Target, the positive regulator of CheA protein activity from Myxococcota (possibly one domain of it): MSVLHVLFRVGDAEYAIAADEVLQMESYDGATPVPNAAAHVAGIVQVRGRVVPVVDLRVRFNAPVRERTIDTRVVVAQRGERAVALLVDAAREVARLAPEQLKPPPPMVAAQSAGFVRAIAQVAGRMVMLIDLDRVVGEERLDGE

Starting design, a 63-residue minibinder: QYFRFSNGEIISLEEFVKRYPDFFERVAKVRGGKSVDEFKELLKKDPKLAKQVYNLFEFIHFQ

This is the structural model for those sequences.
């Protein structure tokens, strides 16, 4: 059974996240910086009354950080109670991926993504890397640990 | 309400706000501009919201 995915670009590479994990997509208008944030955290934004971190995937994946364009997007991803806004260079396409299309990421891809890629697939002759959202948002903490 | 930080330390909500006032100021501003004191009072009444803010803090500052 195929699953609908949102495709997005970071640098010269293409990625995917299951559409049911995407809350919304928006133009990027900047984020509120937070002191001492990790380098890949651009800041925080409000999404539907909730404050979420903005993760610059260009920084996280060691891709070129280029000036914002009309195509720059924030893909707001949600897993359980956690949400994160993924800052990407473009997000214009969707594709259905069947489980048999998914293959393990090559070692170089796994290393470059810091473990955030759980699979690769071919979409119209292009390699697309499936994001492991659990690693991006972290596991939900129980009981205020 | 208490929170366990990545360094193993466990602190109360009161100490969390006191230790990181700039973080709470930014979150309060993004949410609609409440003062840090007003935001702290809101968090005392809403443990789920306090947990969300704690998770945000850990995410932003965690490696």

The target's site centers on a greasy patch formed by I44, V51, P53 and their neighbors. The T32–V41 loop borders it, as do R82, V137 and a charged tail running from E140 to E145. The binder approaches mainly with helices 2 and 4.

Both the complexes and the binding outcomes here come from computation, with nothing measured. Edits are always to the binder, and each mutant is built on the best design so far, called the reference.

## Mutant 1: Y54D + I60V

Q: On helix 4, Y54 grazes target R141, while I60 rests against target V34, A37 and V41. If Y54D + I60V were the only difference, would predicted binding stay the same?

A: No, it would decrease. D54 finds no lasting partner, and V60 keeps V41 and a backbone hydrogen bond to A38 but loses V34 and A37. Either edit could be responsible.

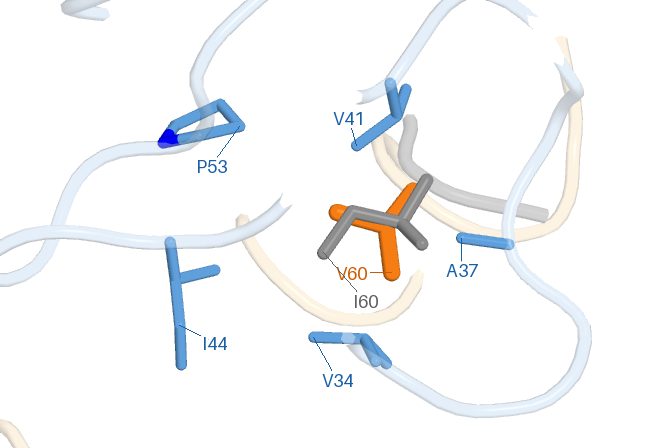
I60V near target V34, A37 and V41, with the old side chain gray, the new one orange and target residues blue. Dashes in these pictures mark polar contacts in a single prediction; the text counts only contacts that most of the models share.

## Mutant 2: R26Q + L56I

Q: R26, on helix 2, lies against target T32 and P35 and hydrogen-bonds to the P33 backbone. L56, on helix 4, nestles among target I44, V51, V52 and P53. How does R26Q + L56I compare with the reference?

A: It is predicted to underperform badly. Q26 keeps only T32, and I56 only V51. Isoleucine branches closer to the backbone than leucine and may fit this patch poorly, though both edits shed contacts.

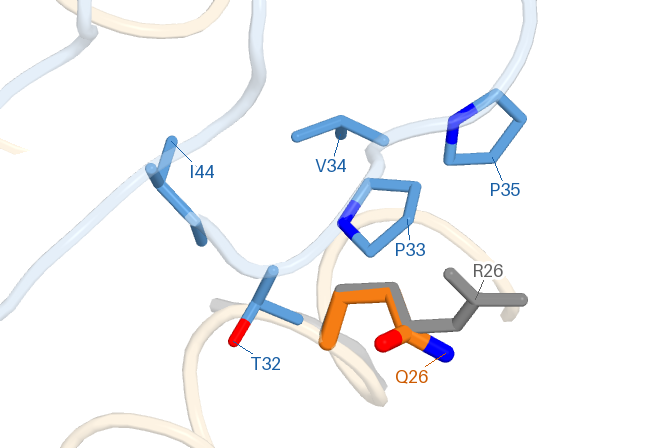
R26Q beside target T32, P33 and P35.

## Mutant 3: R26K + K51R

Q: R26 contacts the target's T32–P35 stretch, and K51, on helix 4, skims its tail. Is R26K + K51R tighter, looser or the same?

A: About the same, by prediction. K26 retains just T32, while R51 forms a salt bridge with target D143 and a hydrogen bond to the L142 backbone. The loss and gain may cancel, or both may be minor.

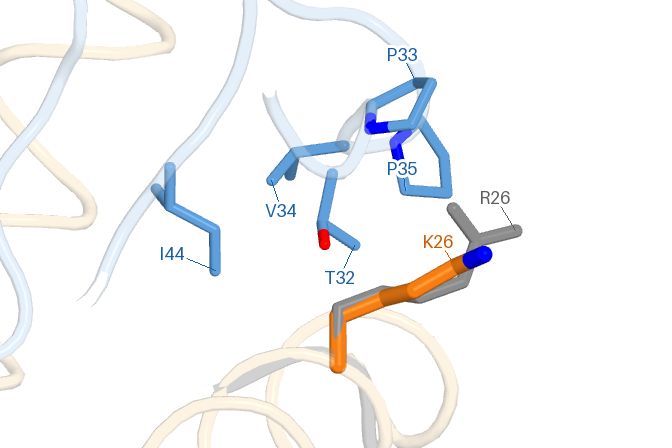
R26K beside target T32, P33 and P35.

## Mutant 4: K51R + F59I

Q: K51 skims the tail, and F59, on helix 4, sits against target P53, V55, V84 and V137. Would K51R + F59I leave predicted binding unchanged?

A: No, it would increase, and this becomes the reference. R51 pairs with target D143 and hydrogen-bonds to the R141 backbone. I59 touches P53, R82 and V137, and binder F62 gains a backbone hydrogen bond to target H40. A smaller side chain at 59 may seat the helix better, but neither edit is tested alone.

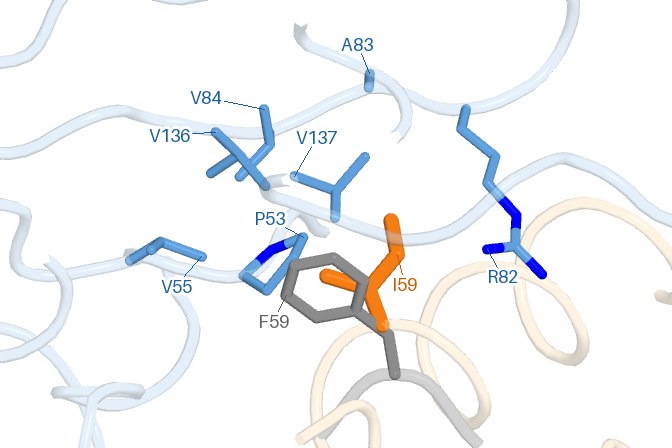
F59I among target P53, V55, R82, V84 and V137.

## Mutant 5: V30L + R31Y

Q: On helix 2, V30 touches target T32, I44, V45, Q46 and V51. R31 leans on V51 and bonds through its backbone to Q46. How does V30L + R31Y fare?

A: It probably matches the reference in modeled binding. L30 holds I44 and V51 and makes a backbone bond to Q46, while Y31 lies on V51 and hydrogen-bonds to its backbone. The same strand stays covered, which may be enough.

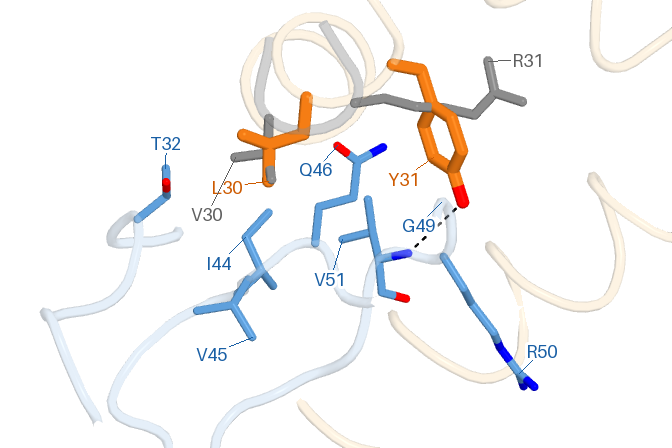
V30L + R31Y near target I44, Q46 and V51.

## Mutant 6: R4N

Q: R4, on strand 1, only brushes target R141. What is the verdict on R4N: tighter, looser or the same?

A: The prediction is about the same. N4 meets R141 and hydrogen-bonds to target D143, but binder R51 loses its salt bridge to D143. This looks like one polar contact traded for another.

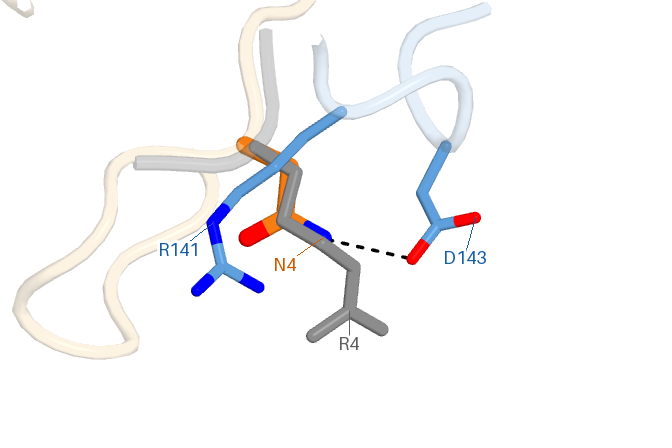
R4N near target R141 and D143.

## Mutant 7: H61F

Q: H61, on helix 4, hydrogen-bonds to the backbone of target N36. With H61F alone, would predicted binding stay the same?

A: Yes, roughly. Phenylalanine cannot make that bond, but its ring settles against target V34, N36 and A37, which may compensate.

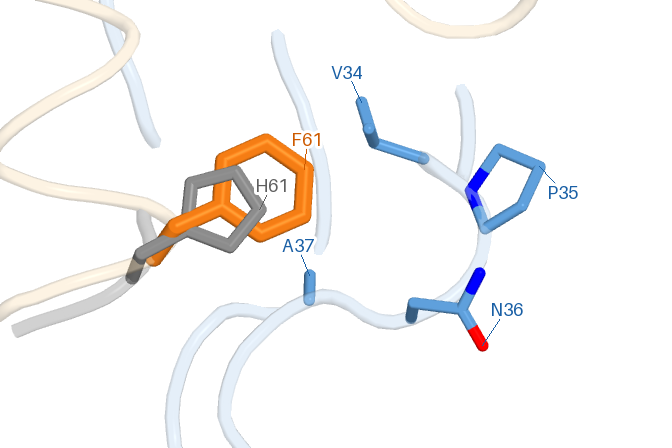
H61F beside target V34, N36 and A37.

## Mutant 8: V30L

Q: V30 sits between target T32 and the strand residues I44, V45, Q46 and V51. How does V30L by itself affect the binder?

A: It is expected to match the reference. L30 gives up T32 but keeps the strand contacts, so there seems to be room for leucine without any reward for it.

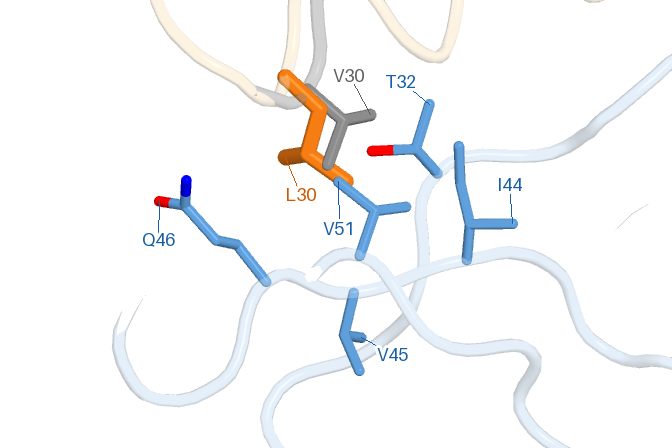
V30L among target T32, I44, Q46 and V51.

## Mutant 9: R26K + H61F

Q: In the current reference, R26 only grazes target T32, P33, V34 and I44, while H61 bonds to N36. Does R26K + H61F come out tighter, looser or the same?

A: About the same in the model. K26 reaches target P35, and F61 again covers V34, N36 and A37. Extra contact along this loop does not automatically help.

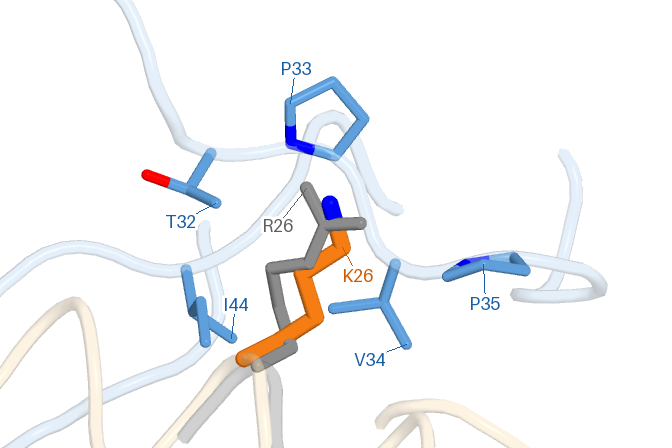
R26K near target P33, V34 and P35.

## Mutant 10: F5I + R31Y

Q: F5, on strand 1, has slight contact with target R141, and R31 engages target Q46 and V51. Would F5I + R31Y preserve predicted binding?

A: Yes, more or less. I5 stays peripheral, and Y31 keeps both the backbone bond to Q46 and the contact with V51. Neither seems to require arginine's charge.

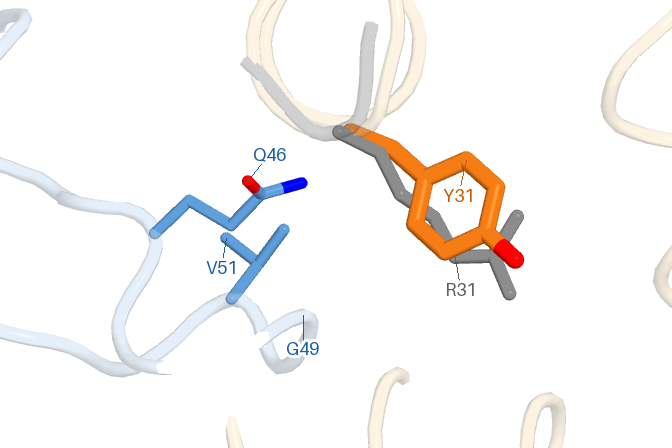
R31Y near target Q46, G49 and V51.

## Mutant 11: R26K

Q: R26 hovers at the edge of target T32, P33, V34 and I44. How does R26K alone compare?

A: It is predicted to match the reference. Lysine also makes only glancing contact, perhaps because these uncharged residues offer little to either long, positive side chain.

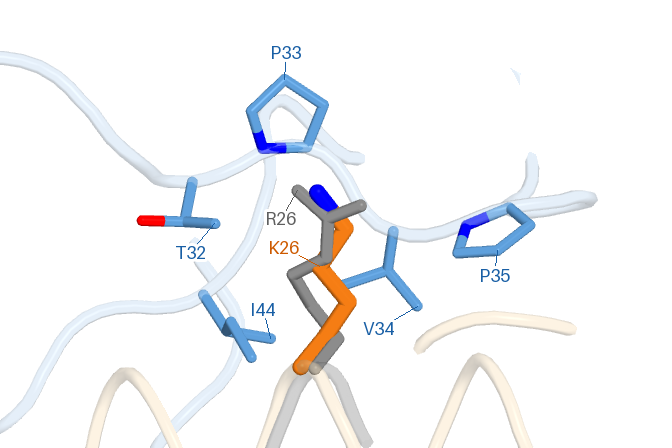
R26K alongside target T32, P33, P35 and I44.

## Mutant 12: I60V

Q: I60 touches target V34 and V41 and bonds backbone to backbone with A38. Is I60V alone tighter, looser or the same?

A: About the same, as computed. V60 keeps all of these and adds A37. That casts suspicion on Y54D in mutant 1, although the reference has changed since then.

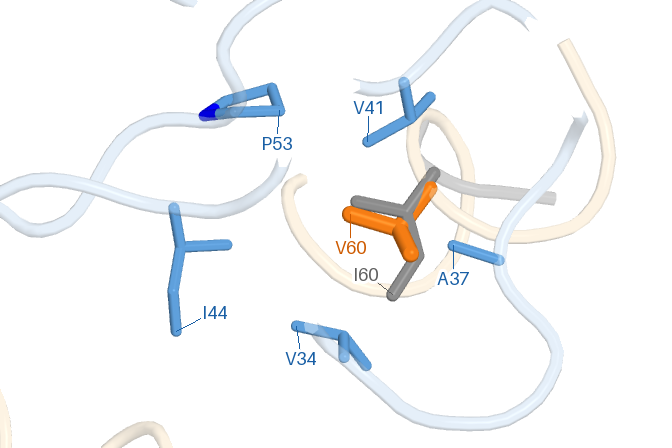
I60V among target V34, A37 and V41.

## Mutant 13: L56H

Q: L56 lies on target I44, V51, V52 and P53. If L56H were the only change, would predicted binding hold steady?

A: No, it would fall sharply. The model cannot place this mutant with confidence, so its contacts are unknown. Burying a polar ring against greasy side chains is the likely cost. With mutant 2, this suggests that position 56 is sensitive to both chemistry and shape.

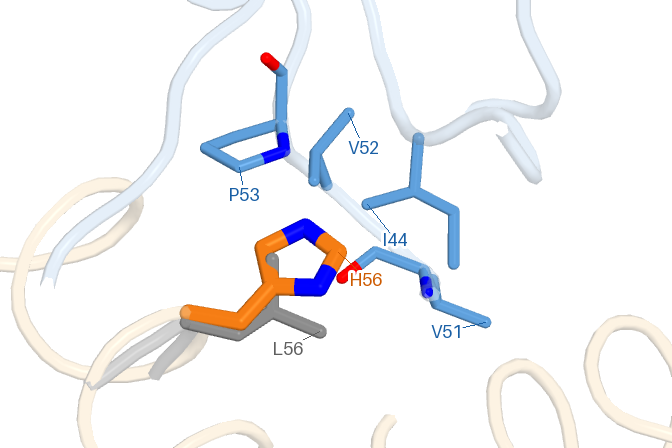
L56H laid onto the reference pose, near target I44, V51, V52 and P53.

## Mutant 14: Y2Q + F62V

Q: Y2, on strand 1, has no lasting target contact. F62, just past helix 4, covers target V136, V137 and G138 and makes a backbone bond to H40. How does Y2Q + F62V perform?

A: It is predicted to underperform the reference. Q2 stays clear of the target, while V62 loses V136 and H40. The missing ring at 62 is the likelier cause, though Y2Q could affect the binder's own fold.

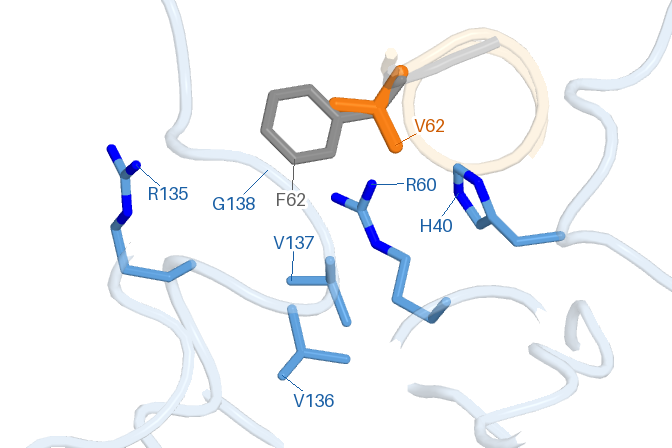
F62V near target H40, V136, V137 and G138.

## Mutant 15: V30Y

Q: V30 fits against target T32, I44, V45, Q46 and V51. What is the call on V30Y: tighter, looser or the same?

A: Looser, by prediction. Y30 keeps those neighbors and hydrogen-bonds to the Q46 backbone, but binder V27 loses target V51 and binder R31 loses its bond to Q46. The bulky ring may nudge helix 2 out of place.

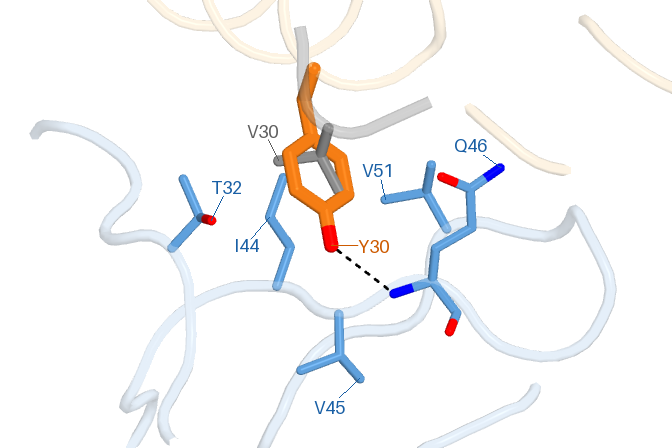
V30Y among target T32, I44, Q46 and V51.

## Mutant 16: R26L

Q: R26 makes only fleeting contact with target T32, P33, V34 and I44. Would R26L leave predicted binding where it is?

A: No, it would increase, and this becomes the reference. L26 settles onto T32, V34 and I44. A compact hydrocarbon side chain probably suits this largely nonpolar surface better than arginine, lysine or glutamine.

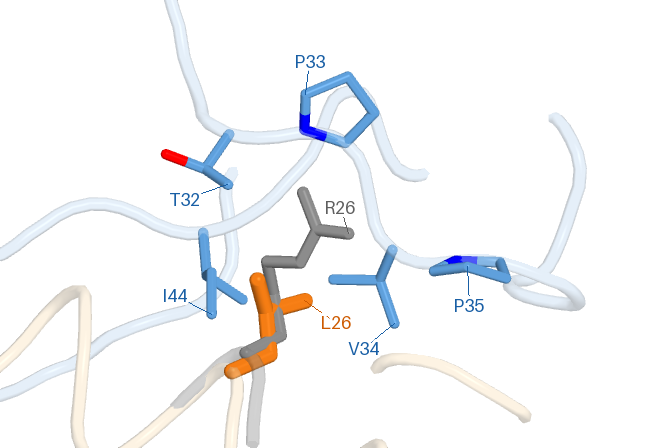
R26L beside target T32, V34 and I44.

## Mutant 17: Y2G + F62N

Q: Y2 now touches target G144, and F62 still covers V136, V137 and G138. How does Y2G + F62N measure up?

A: It is expected to fall short of the reference. G2 loses steady contact, and N62 merely brushes target A38 and G138. As in mutant 14, a large nonpolar group seems useful at 62, but position 2 again changes too.

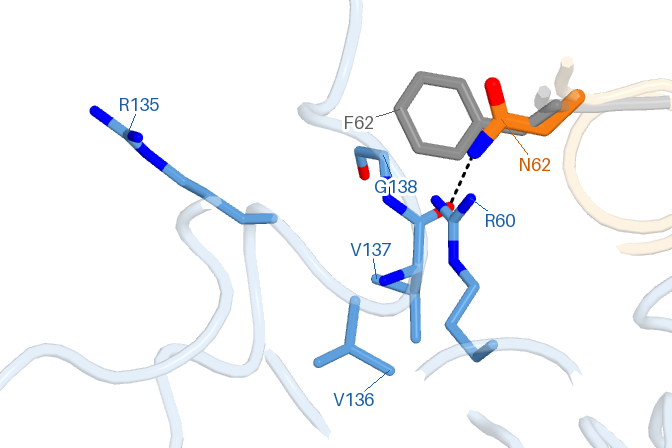
F62N near target V136, V137 and G138.

## Mutant 18: V30I

Q: V30 still meets target T32, I44, V45, Q46 and V51. Is V30I tighter, looser or the same?

A: The model says looser. I30 loses V45 and Q46, and binder F62 slips from target H40 and V136. Leucine is just as large and was tolerated on the previous reference, so shape may matter, but the contacts give no clear explanation.

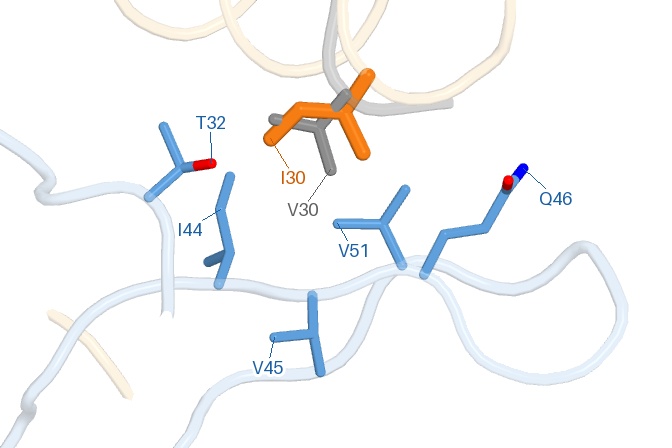
V30I among target T32, I44, V45, Q46 and V51.

## Mutant 19: Y54K + I59K

Q: Y54 grazes target R141, and I59 rests on target P53, R82 and V137. Would predicted binding be the same with Y54K + I59K?

A: No, it would drop steeply, and no reliable bound arrangement emerges. K59 would plausibly bury a charge on a greasy surface beside positive R82, while K54 could repel R141. Their effects cannot be separated.

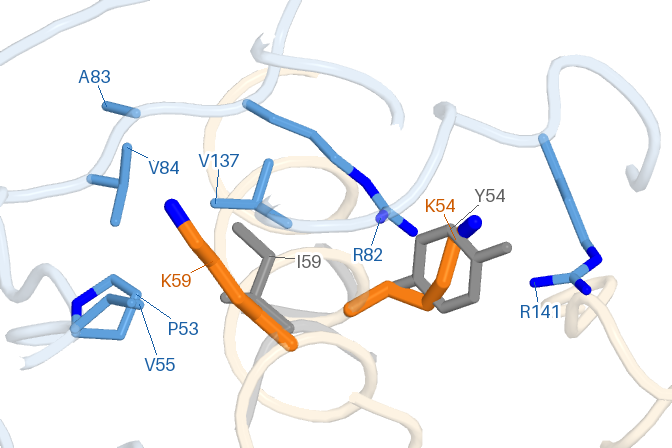
Y54K + I59K laid onto the reference pose, near target P53, R82, V137 and R141.

## What this target wants

The best design is mutant 16, which carries R26L + K51R + F59I. It is predicted to bind far better than the start, with a confidently modeled interface.

Final sequence: QYFRFSNGEIISLEEFVKRYPDFFELVAKVRGGKSVDEFKELLKKDPKLARQVYNLFEIIHFQ

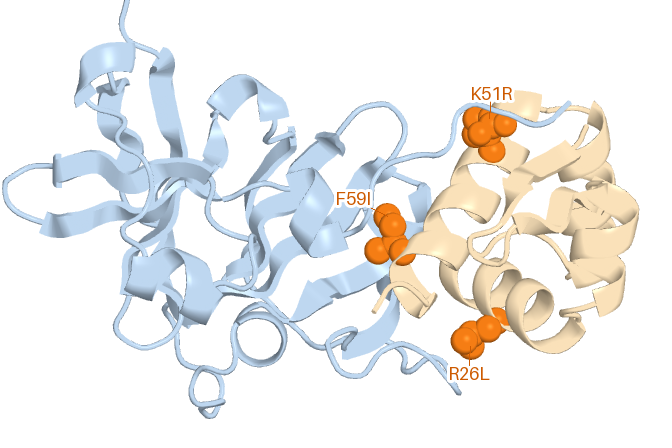
The final complex, with the target pale blue, the binder pale orange and side chains that differ from the start as orange spheres.

The predictions favor a closely fitted nonpolar core. On helix 2, that means leucine at 26 against target T32, V34 and I44, and valine at 30, where leucine is also tolerated. On helix 4, it means leucine at 56 over target V51–P53, isoleucine at 59 toward V137, and isoleucine or valine at 60. Just beyond, phenylalanine at 62 appears useful for covering target V136–G138.

The rim is more forgiving, with binder positions 4, 5, 31 and 61 accepting the substitutions tried. Arginine at 51 suits the target's acidic tail, though its benefit is never separated from that of F59I.

The predictions argue against histidine at 56 and tyrosine or isoleucine at 30. On the weaker evidence of paired edits, they also disfavor isoleucine at 56, charge at 54 or 59, and smaller side chains in place of the rings at 2 and 62.